Q: The target is a bacterial inosine monophosphate cyclohydrolase-like domain-containing protein.

Target sequence: MTTRAAQAERYLNSLKENVYPGRGIVIGQTPDGSKLVQVYWIMGRSENSRNRVFIQEDNGFLRTEAKDPAKLTDPSLIIYYPVKHLGGAHIVTNGDQTDTIHEALQQGGTFESALASRTYEPDAPNFTPRISGLVDLADEQFAYKLSILKSSGNTEDQTLRYTFTYEKALPGYGHCIHTYAGDGNPLPSFQGEPQLVPLANDAQTIAETYWNALNEENRISLLVKTISLETAEAELLVINKE

Starting minibinder: RPALELEPMPDGSYALRYLIGPPNFRPILREALRIMRALQAQGYAATESSRTDDGRLYVVFTLRPREAR

Predicted structure:
């Protein structure tokens, strides 16, 4: 096993041991190099946060929705689009900043300019990070970007803003961010840079790998989006907890 | 029809249409983005529809003037 392969496997194993990493994003490339991949998952510790499912729309967008509408207390906390696209640009986030990015792209803005207007979630004392990802098939200067907007020092004083630009994808690997370092009260924010993780060639194997890595009680839904570097076509595969 | 086409519409919008797929989608996608950016700089906003057509991706951007702010 290569040093890179061992590093990626170690982080995947650490996810298996993590009771609550919260919502997470992986972006990377298949081993055969033919596709870029976006993985996104949601987790929840409460009945209210667990009342969510992923719903695919015909246009390739994906939204969250209440699993049981009768138990919905605040639609603004549950309903958002994790996934949108515009042309060759593919957006994945953990919140309504997807719309902020999508609207900016519609008007000639950038991933970075859009996110400059956003911050961590208004959920003190957690100050849940906003995590975002971008693939842009039209731009050969980078393979993908990841972004973290988080509280500086777990306060309301200012937002730390990270953009991680990956110039080249690594066949068979991706980079992973998630909202929390682990379980806690308050929930501790993710620290450091995105971590290397493994990716398989087919979407079903990728989905099973990451679904099975997530804590069984707390996992809710997971998606895998593949974006062909040969055809530009994208496909979504979704797992919702039964 | 051409692989990429920009059509002015009677209502003052533009339709930017393109068809991409193998073996080399990137030059078309990059030219479409260049045209879209030029119109965006002139105050247009883009909305998209797309479909797969026989293993290729057919895309239509509608570019409409943004409302004044």
């Amino acid at each position: 096993m290569t040093t890179r392969a061992a590093q990626a496997e170690r982080y995947l194993n650490s996810l298996k041991e993590n009771v609550y990493p919260g919502r997470g994003i992986v972006i990377g490339q298949t081993p055969d190099g033919s596709k870029l991949v976006q993985v996104y998952w949601i987790m929840g510790r409460s009945e209210n946060s667990r009342n969510r499912v992923f719903i695919q729309e015909d246009n390739g967008f994906l939204r969250t929705e209440a699993k049981d509408p009768a138990k919905l207390t605040d639609p603004s906390l549950i309903i958002y689009y994790p996934v949108k696209h515009l042309g060759g640009a593919h957006i994945v986030t953990n919140g309504d900043q997807t719309d902020t990015i999508h609207e900016a792209l519609q008007q000639g803005g950038t991933f970075e300019s859009a996110l400059a207007s956003r911050t961590y979630e208004p959920d003190a004392p957690n100050f849940t990070p906003r995590i975002s990802g971008l693939v842009d098939l039209a731009d050969e200067q980078f393979a993908y970007k990841l972004s973290i907007l988080k509280s500086s020092g777990n306060t309301e004083d200012q937002t730390l803003r990270y953009t991680f630009t990956y110039e080249k994808a690594l066949p068979g690997y991706g980079h992973c961010i998630h909202t929390y370092a682990g379980d806690g009260n308050p929930l501790p924010s993710f620290q450091g840079e995105p971590q290397l993780v493994p990716l398989a060639n087919d979407a079903q194997t990728i989905a099973e790998t990451y679904w099975n890595a997530l804590n069984e009680e707390n996992r809710i839904s997971l998606l895998v989006k593949t974006i062909s570097l040969e055809t530009a076509e994208a496909e979504l595969l979704v797992i919702n907890k039964e | 029809r051409p692989a990429l086409e920009l059509e002015p519409m009677p209502d003052g919008s533009y339709a930017l249409r393109y068809l991409i797929g193998p073996p080399n989608f990137r030059p078309i996608l990059r030219e479409a983005l260049r045209i879209m950016r030029a119109l965006q700089a002139q105050g247009y906003a883009a909305t998209e529809s797309s479909r797969t057509d026989d293993g290729r991706l057919y895309v239509v951007f509608t570019l409409r003037p943004r409302e004044a702010r």

A: All structures and outcomes here are computed predictions, unconfirmed by experiment.

Q: In the binder's third strand, Glu48 rests against target Leu86 and hydrogen-bonds to the backbone of Gly87. What does E48V do?

A: It ranks far lower than the start, which remains the reference, the best design so far. No reliable binding arrangement emerges, perhaps because valine cannot supply that hydrogen bond.

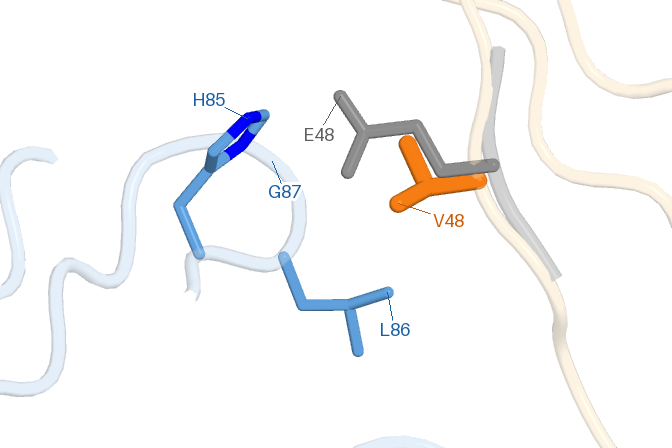
E48V laid onto the earlier pose, with the old side chain gray, the new one orange, and target His85, Leu86 and Gly87 blue. Here and below, any dashes link polar atoms that lie close in one sampled model; a bond that most other predictions lack is treated as absent in the text.

Q: Gln40, in the binder's first helix, hydrogen-bonds to the target backbone at Leu105 and Gln106 and contacts Gln107 and Gly108. What about Q40L?

A: Computed binding goes down sharply, and the binder's placement becomes uncertain. Leucine has no amide to offer the backbone, a likely cause.

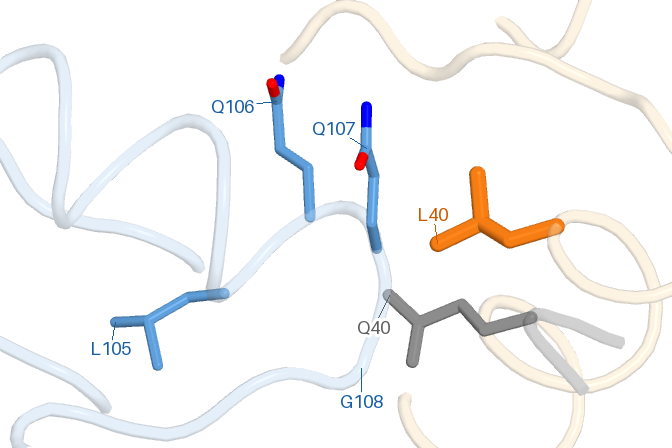
Q40L beside target Leu105 through Gly108.

Q: Binder Ala46, in the third strand, hydrogen-bonds through its backbone to target Gln106. How does A46I fare?

A: It comes out far behind in the prediction, with no dependable docking. A branched side chain may keep the backbone from approaching closely.

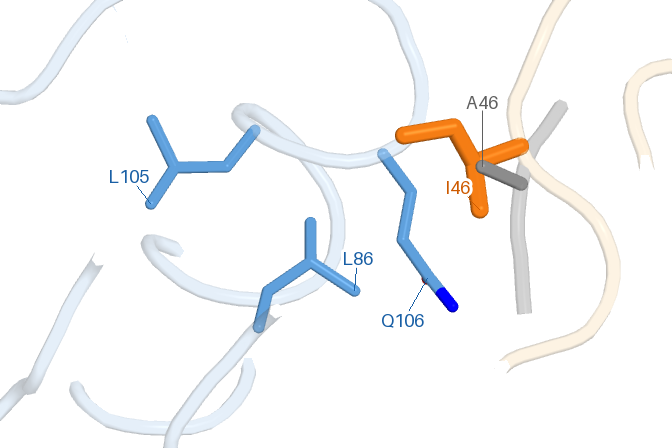
A46I with target Leu86, Leu105 and Gln106.

Q: Phe61, in the binder's fourth strand, lies against target Leu86 and Gly87. What follows from F61I?

A: It is predicted to boost binding greatly and becomes the reference. Ile61 only grazes those residues, but binder Glu48 gains a hydrogen bond to target His85, and a backbone bond from binder Gly21 replaces Pro22's contact with target Thr231. The smaller side chain may let the binder settle differently.

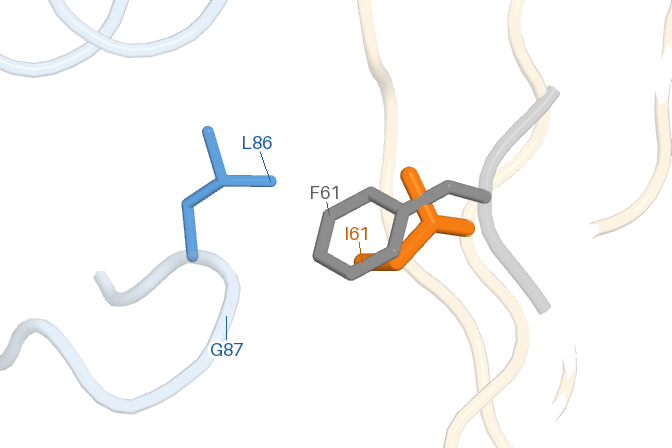
F61I with target Leu86 and Gly87.

Q: Binder Ala46 now also nestles against target Leu86 and Gln106. And A46H?

A: This design ranks much lower and finds no convincing pose. The ring probably needs more room than the site offers.

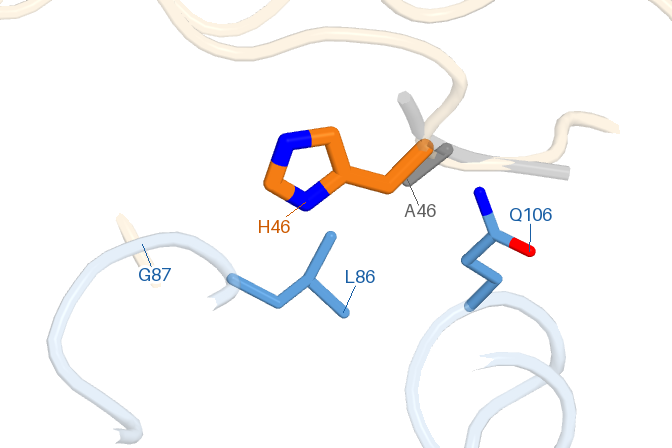
A46H near target Leu86, Gly87 and Gln106.

Q: What happens with I61Y, where the binder's isoleucine just brushes target Leu86 and Gly87?

A: It is predicted to destabilize the complex severely. Tyrosine makes fuller contact with both, but the hydrogen bond to target His85 disappears, along with one to Gln106 and binder Ile20's contact with target Ala232. Its bulk may disturb the fit that isoleucine allows.

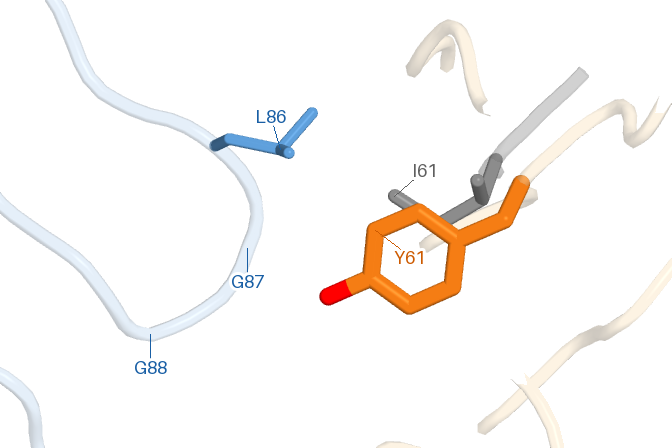
I61Y with target Leu86, Gly87 and Gly88.

Q: How about A46Q, replacing the binder alanine next to target Leu86 and Gln106?

A: Computed binding drops steeply. The binder shifts, leaving Gln46 in only faint contact with target Asp58, Asn59 and His85. Binder Arg51 gains a salt bridge to target Glu233, but binder Gln40 loses its bond to target Leu105. The longer side chain seems not to fit the original arrangement.

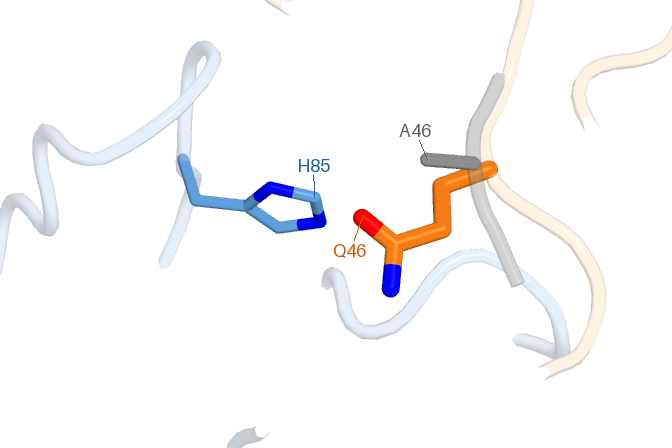
A46Q near target His85, with the old binder laid onto the new pose.

Q: And A46T, at that same contact?

A: It ranks far lower, with no trustworthy placement. Even threonine appears too large, suggesting that the bonds to target Gln106 need a very small residue here.

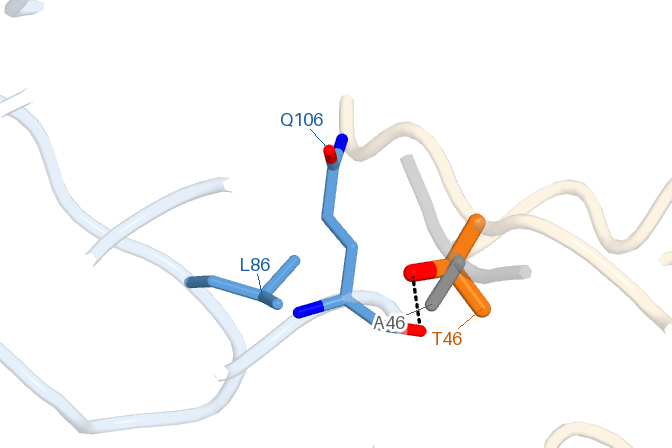
A46T with target Leu86 and Gln106.

Q: Phe25, in the binder's first helix, contacts target Leu137 and Leu229 through Ala232, while binder Ile61 skims Leu86 and Gly87. What do F25A and I61F do together?

A: The pair comes out ahead in the prediction and becomes the reference. Ala25 touches target Thr231, and both it and binder Asn24 form backbone hydrogen bonds with target Glu230. Binder Pro23 and Arg26 also meet that loop. Phe61 regains its contacts, while the bond to target His85 is lost.

This design differs from the start only by F25A, so that substitution accounts for the gain over the start. Removing the ring probably lets the two backbones meet.

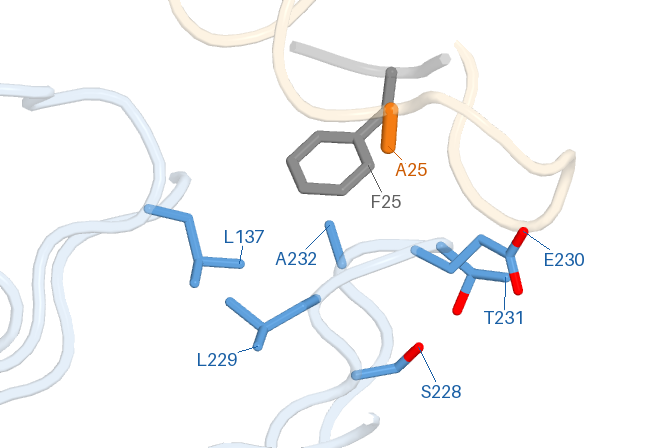
F25A with target Leu137 and Ser228 through Ala232.

Q: Leu29, on the same binder helix, sits against target Leu137 and Ala138. What does L29H do?

A: It is predicted to diminish binding greatly. His29 contacts target Ala232 instead, and binder Asn24 loses its backbone pairing with Glu230, although binder Arg37 gains a salt bridge to target Asp136. A polar ring likely suits this nonpolar patch poorly.

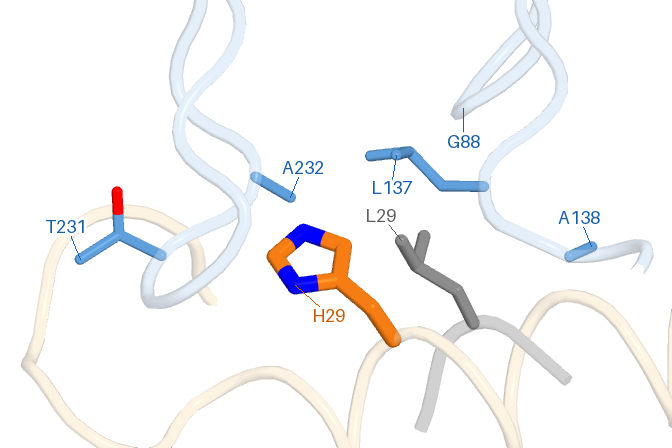
L29H with target Leu137, Ala138 and Ala232.

Q: Binder Leu33, a turn further along, touches target Ala138. What about L33A?

A: Computed binding goes up, making this the reference. Ala33 hardly reaches Ala138 and nothing else changes, so the contacts do not explain the gain.

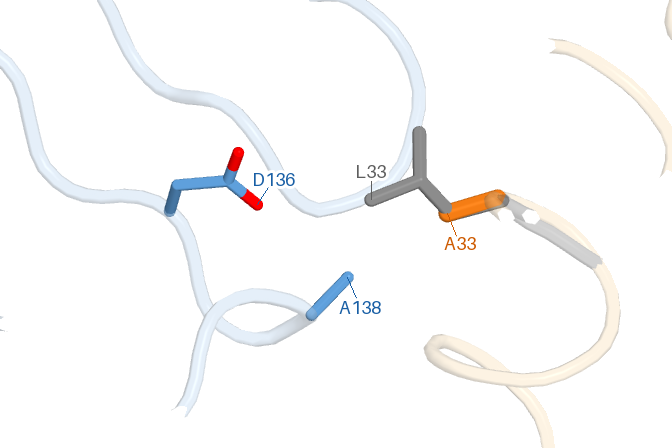
L33A with target Asp136 and Ala138.

Q: Q40N shortens the binder side chain that bonds to the backbone of target Leu105 and Gln106. How does it compare?

A: It ranks lower. Asn40 bonds to the backbone of Gln106 and Gly108, so the amide still finds partners but apparently cannot reach Leu105.

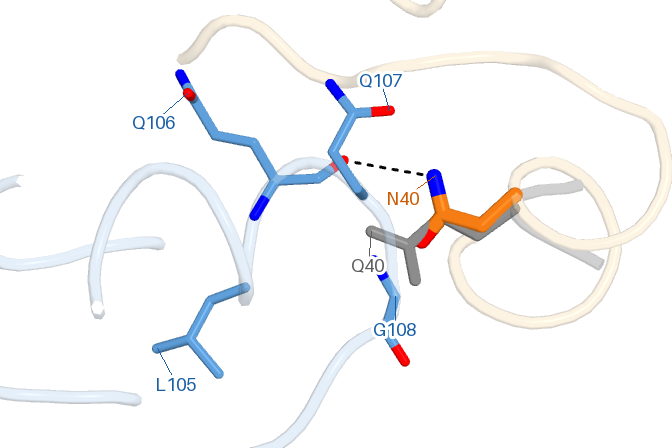
Q40N beside target Leu105 through Gly108.

Q: And E48N, where the binder's glutamate meets target Leu86 and Gly87?

A: It falls far behind in the prediction. Asn48 makes no consistent target contact, and binder Leu29 loses touch with target Ala138. Polarity alone seems insufficient without glutamate's length or charge.

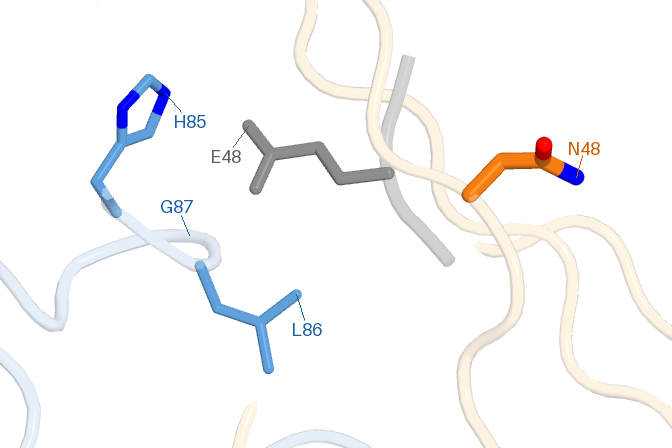
E48N with target His85, Leu86 and Gly87.

Q: What if E48Y replaces that same glutamate?

A: Computed binding goes far down, and the pose is unresolved. Tyrosine has length, but its bulky, neutral ring probably cannot reproduce the bond to target Gly87.

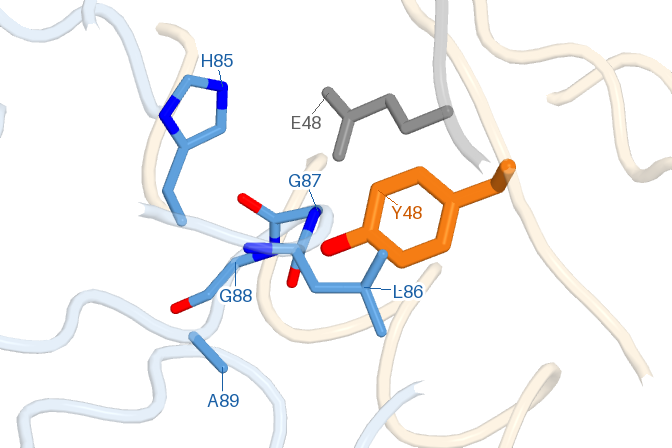
E48Y laid onto the earlier pose, beside target His85 through Ala89.

Q: Binder Arg30, in the first helix, touches target Ala138 and forms a salt bridge with Glu140, while binder Phe61 covers Leu86 and Gly87. What about R30V with F61Y?

A: The design ranks about level, so the reference stays. Val30 keeps the Ala138 contact without the salt bridge, and Tyr61 keeps both partners, though binder Ala46 loses a bond to target Gln106. The salt bridge may be dispensable, or the substitutions may offset each other.

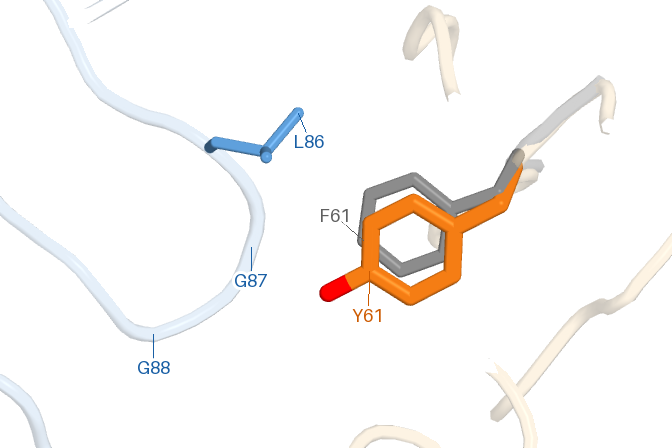
F61Y with target Leu86, Gly87 and Gly88.

Q: Pro23, in a binder loop, leans on target Glu230. How does P23Y fare?

A: It is predicted to destabilize the complex. Tyr23 makes only glancing contact with target Glu230 and Thr231. Proline's rigidity may help shape the loop for backbone pairing.

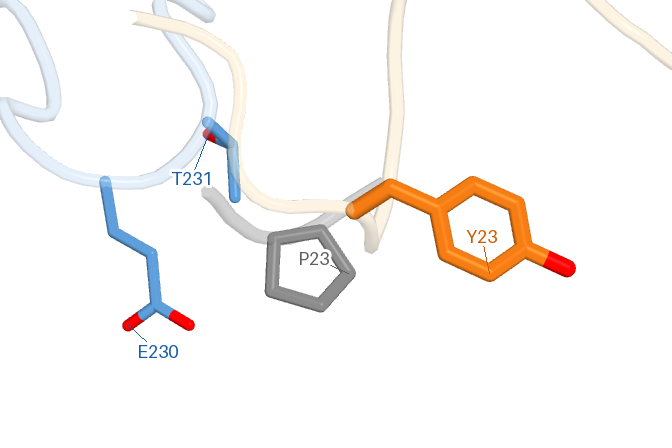
P23Y with target Glu230 and Thr231.

Q: In the binder's first helix, Arg26 bonds to the backbone of target Leu137 and touches Leu229, while Arg30 engages target Ala138 and Glu140. What do R26E and R30K do?

A: Computed binding is essentially unchanged, and neither is kept. Lys30 preserves the positive charge and both contacts, Glu26 has no lasting partner, and binder Met36 now meets target Leu86. Arg26 looks nonessential, though the two effects cannot be separated.

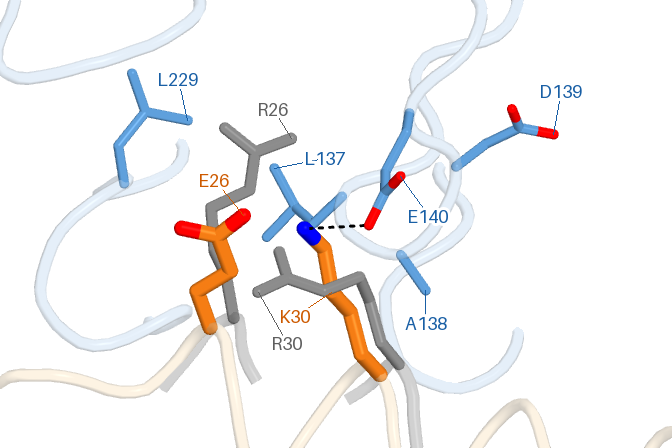
R26E and R30K with target Leu137 through Glu140 and Leu229.

Q: Which design is best overall?

A: The one carrying F25A and L33A, which ranks far higher than the start: RPALELEPMPDGSYALRYLIGPPNARPILREAARIMRALQAQGYAATESSRTDDGRLYVVFTLRPREAR

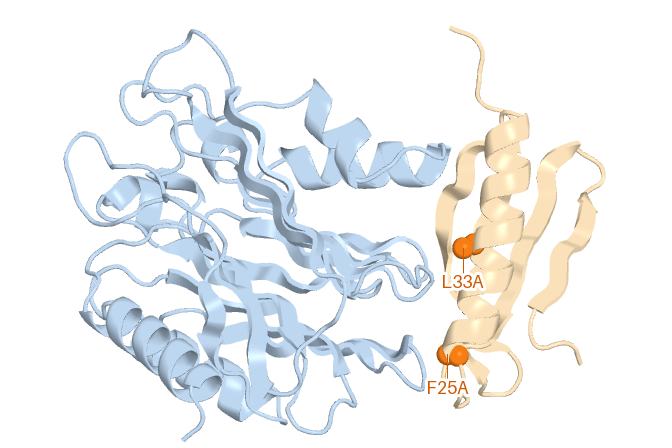
The final complex, with the target pale blue, the binder pale orange, and the F25A and L33A side chains as orange spheres.

Q: What does this target want from a binder?

A: The predictions favor close hydrogen bonding to the target's backbone. On the binder, that means glutamine at 40 to reach target Leu105 and Gln106, glutamate at 48 for target Gly87, and alanine at 46 beside target Gln106. Alanine at 25, with proline at 23, suits backbone pairing with target Glu230.

They also favor nonpolar leucine at 29 against target Leu137 and Ala138, and alanine over leucine at 33. Position 61 suits a hydrophobic residue: isoleucine leads alongside Phe25 but is untested with Ala25, where phenylalanine serves. Positions 26 and 30 appear more tolerant, judging only from paired substitutions.

The predictions argue against enlarging Ala46, replacing Glu48, shortening Gln40 or removing its amide, and placing histidine at 29 or tyrosine at 23.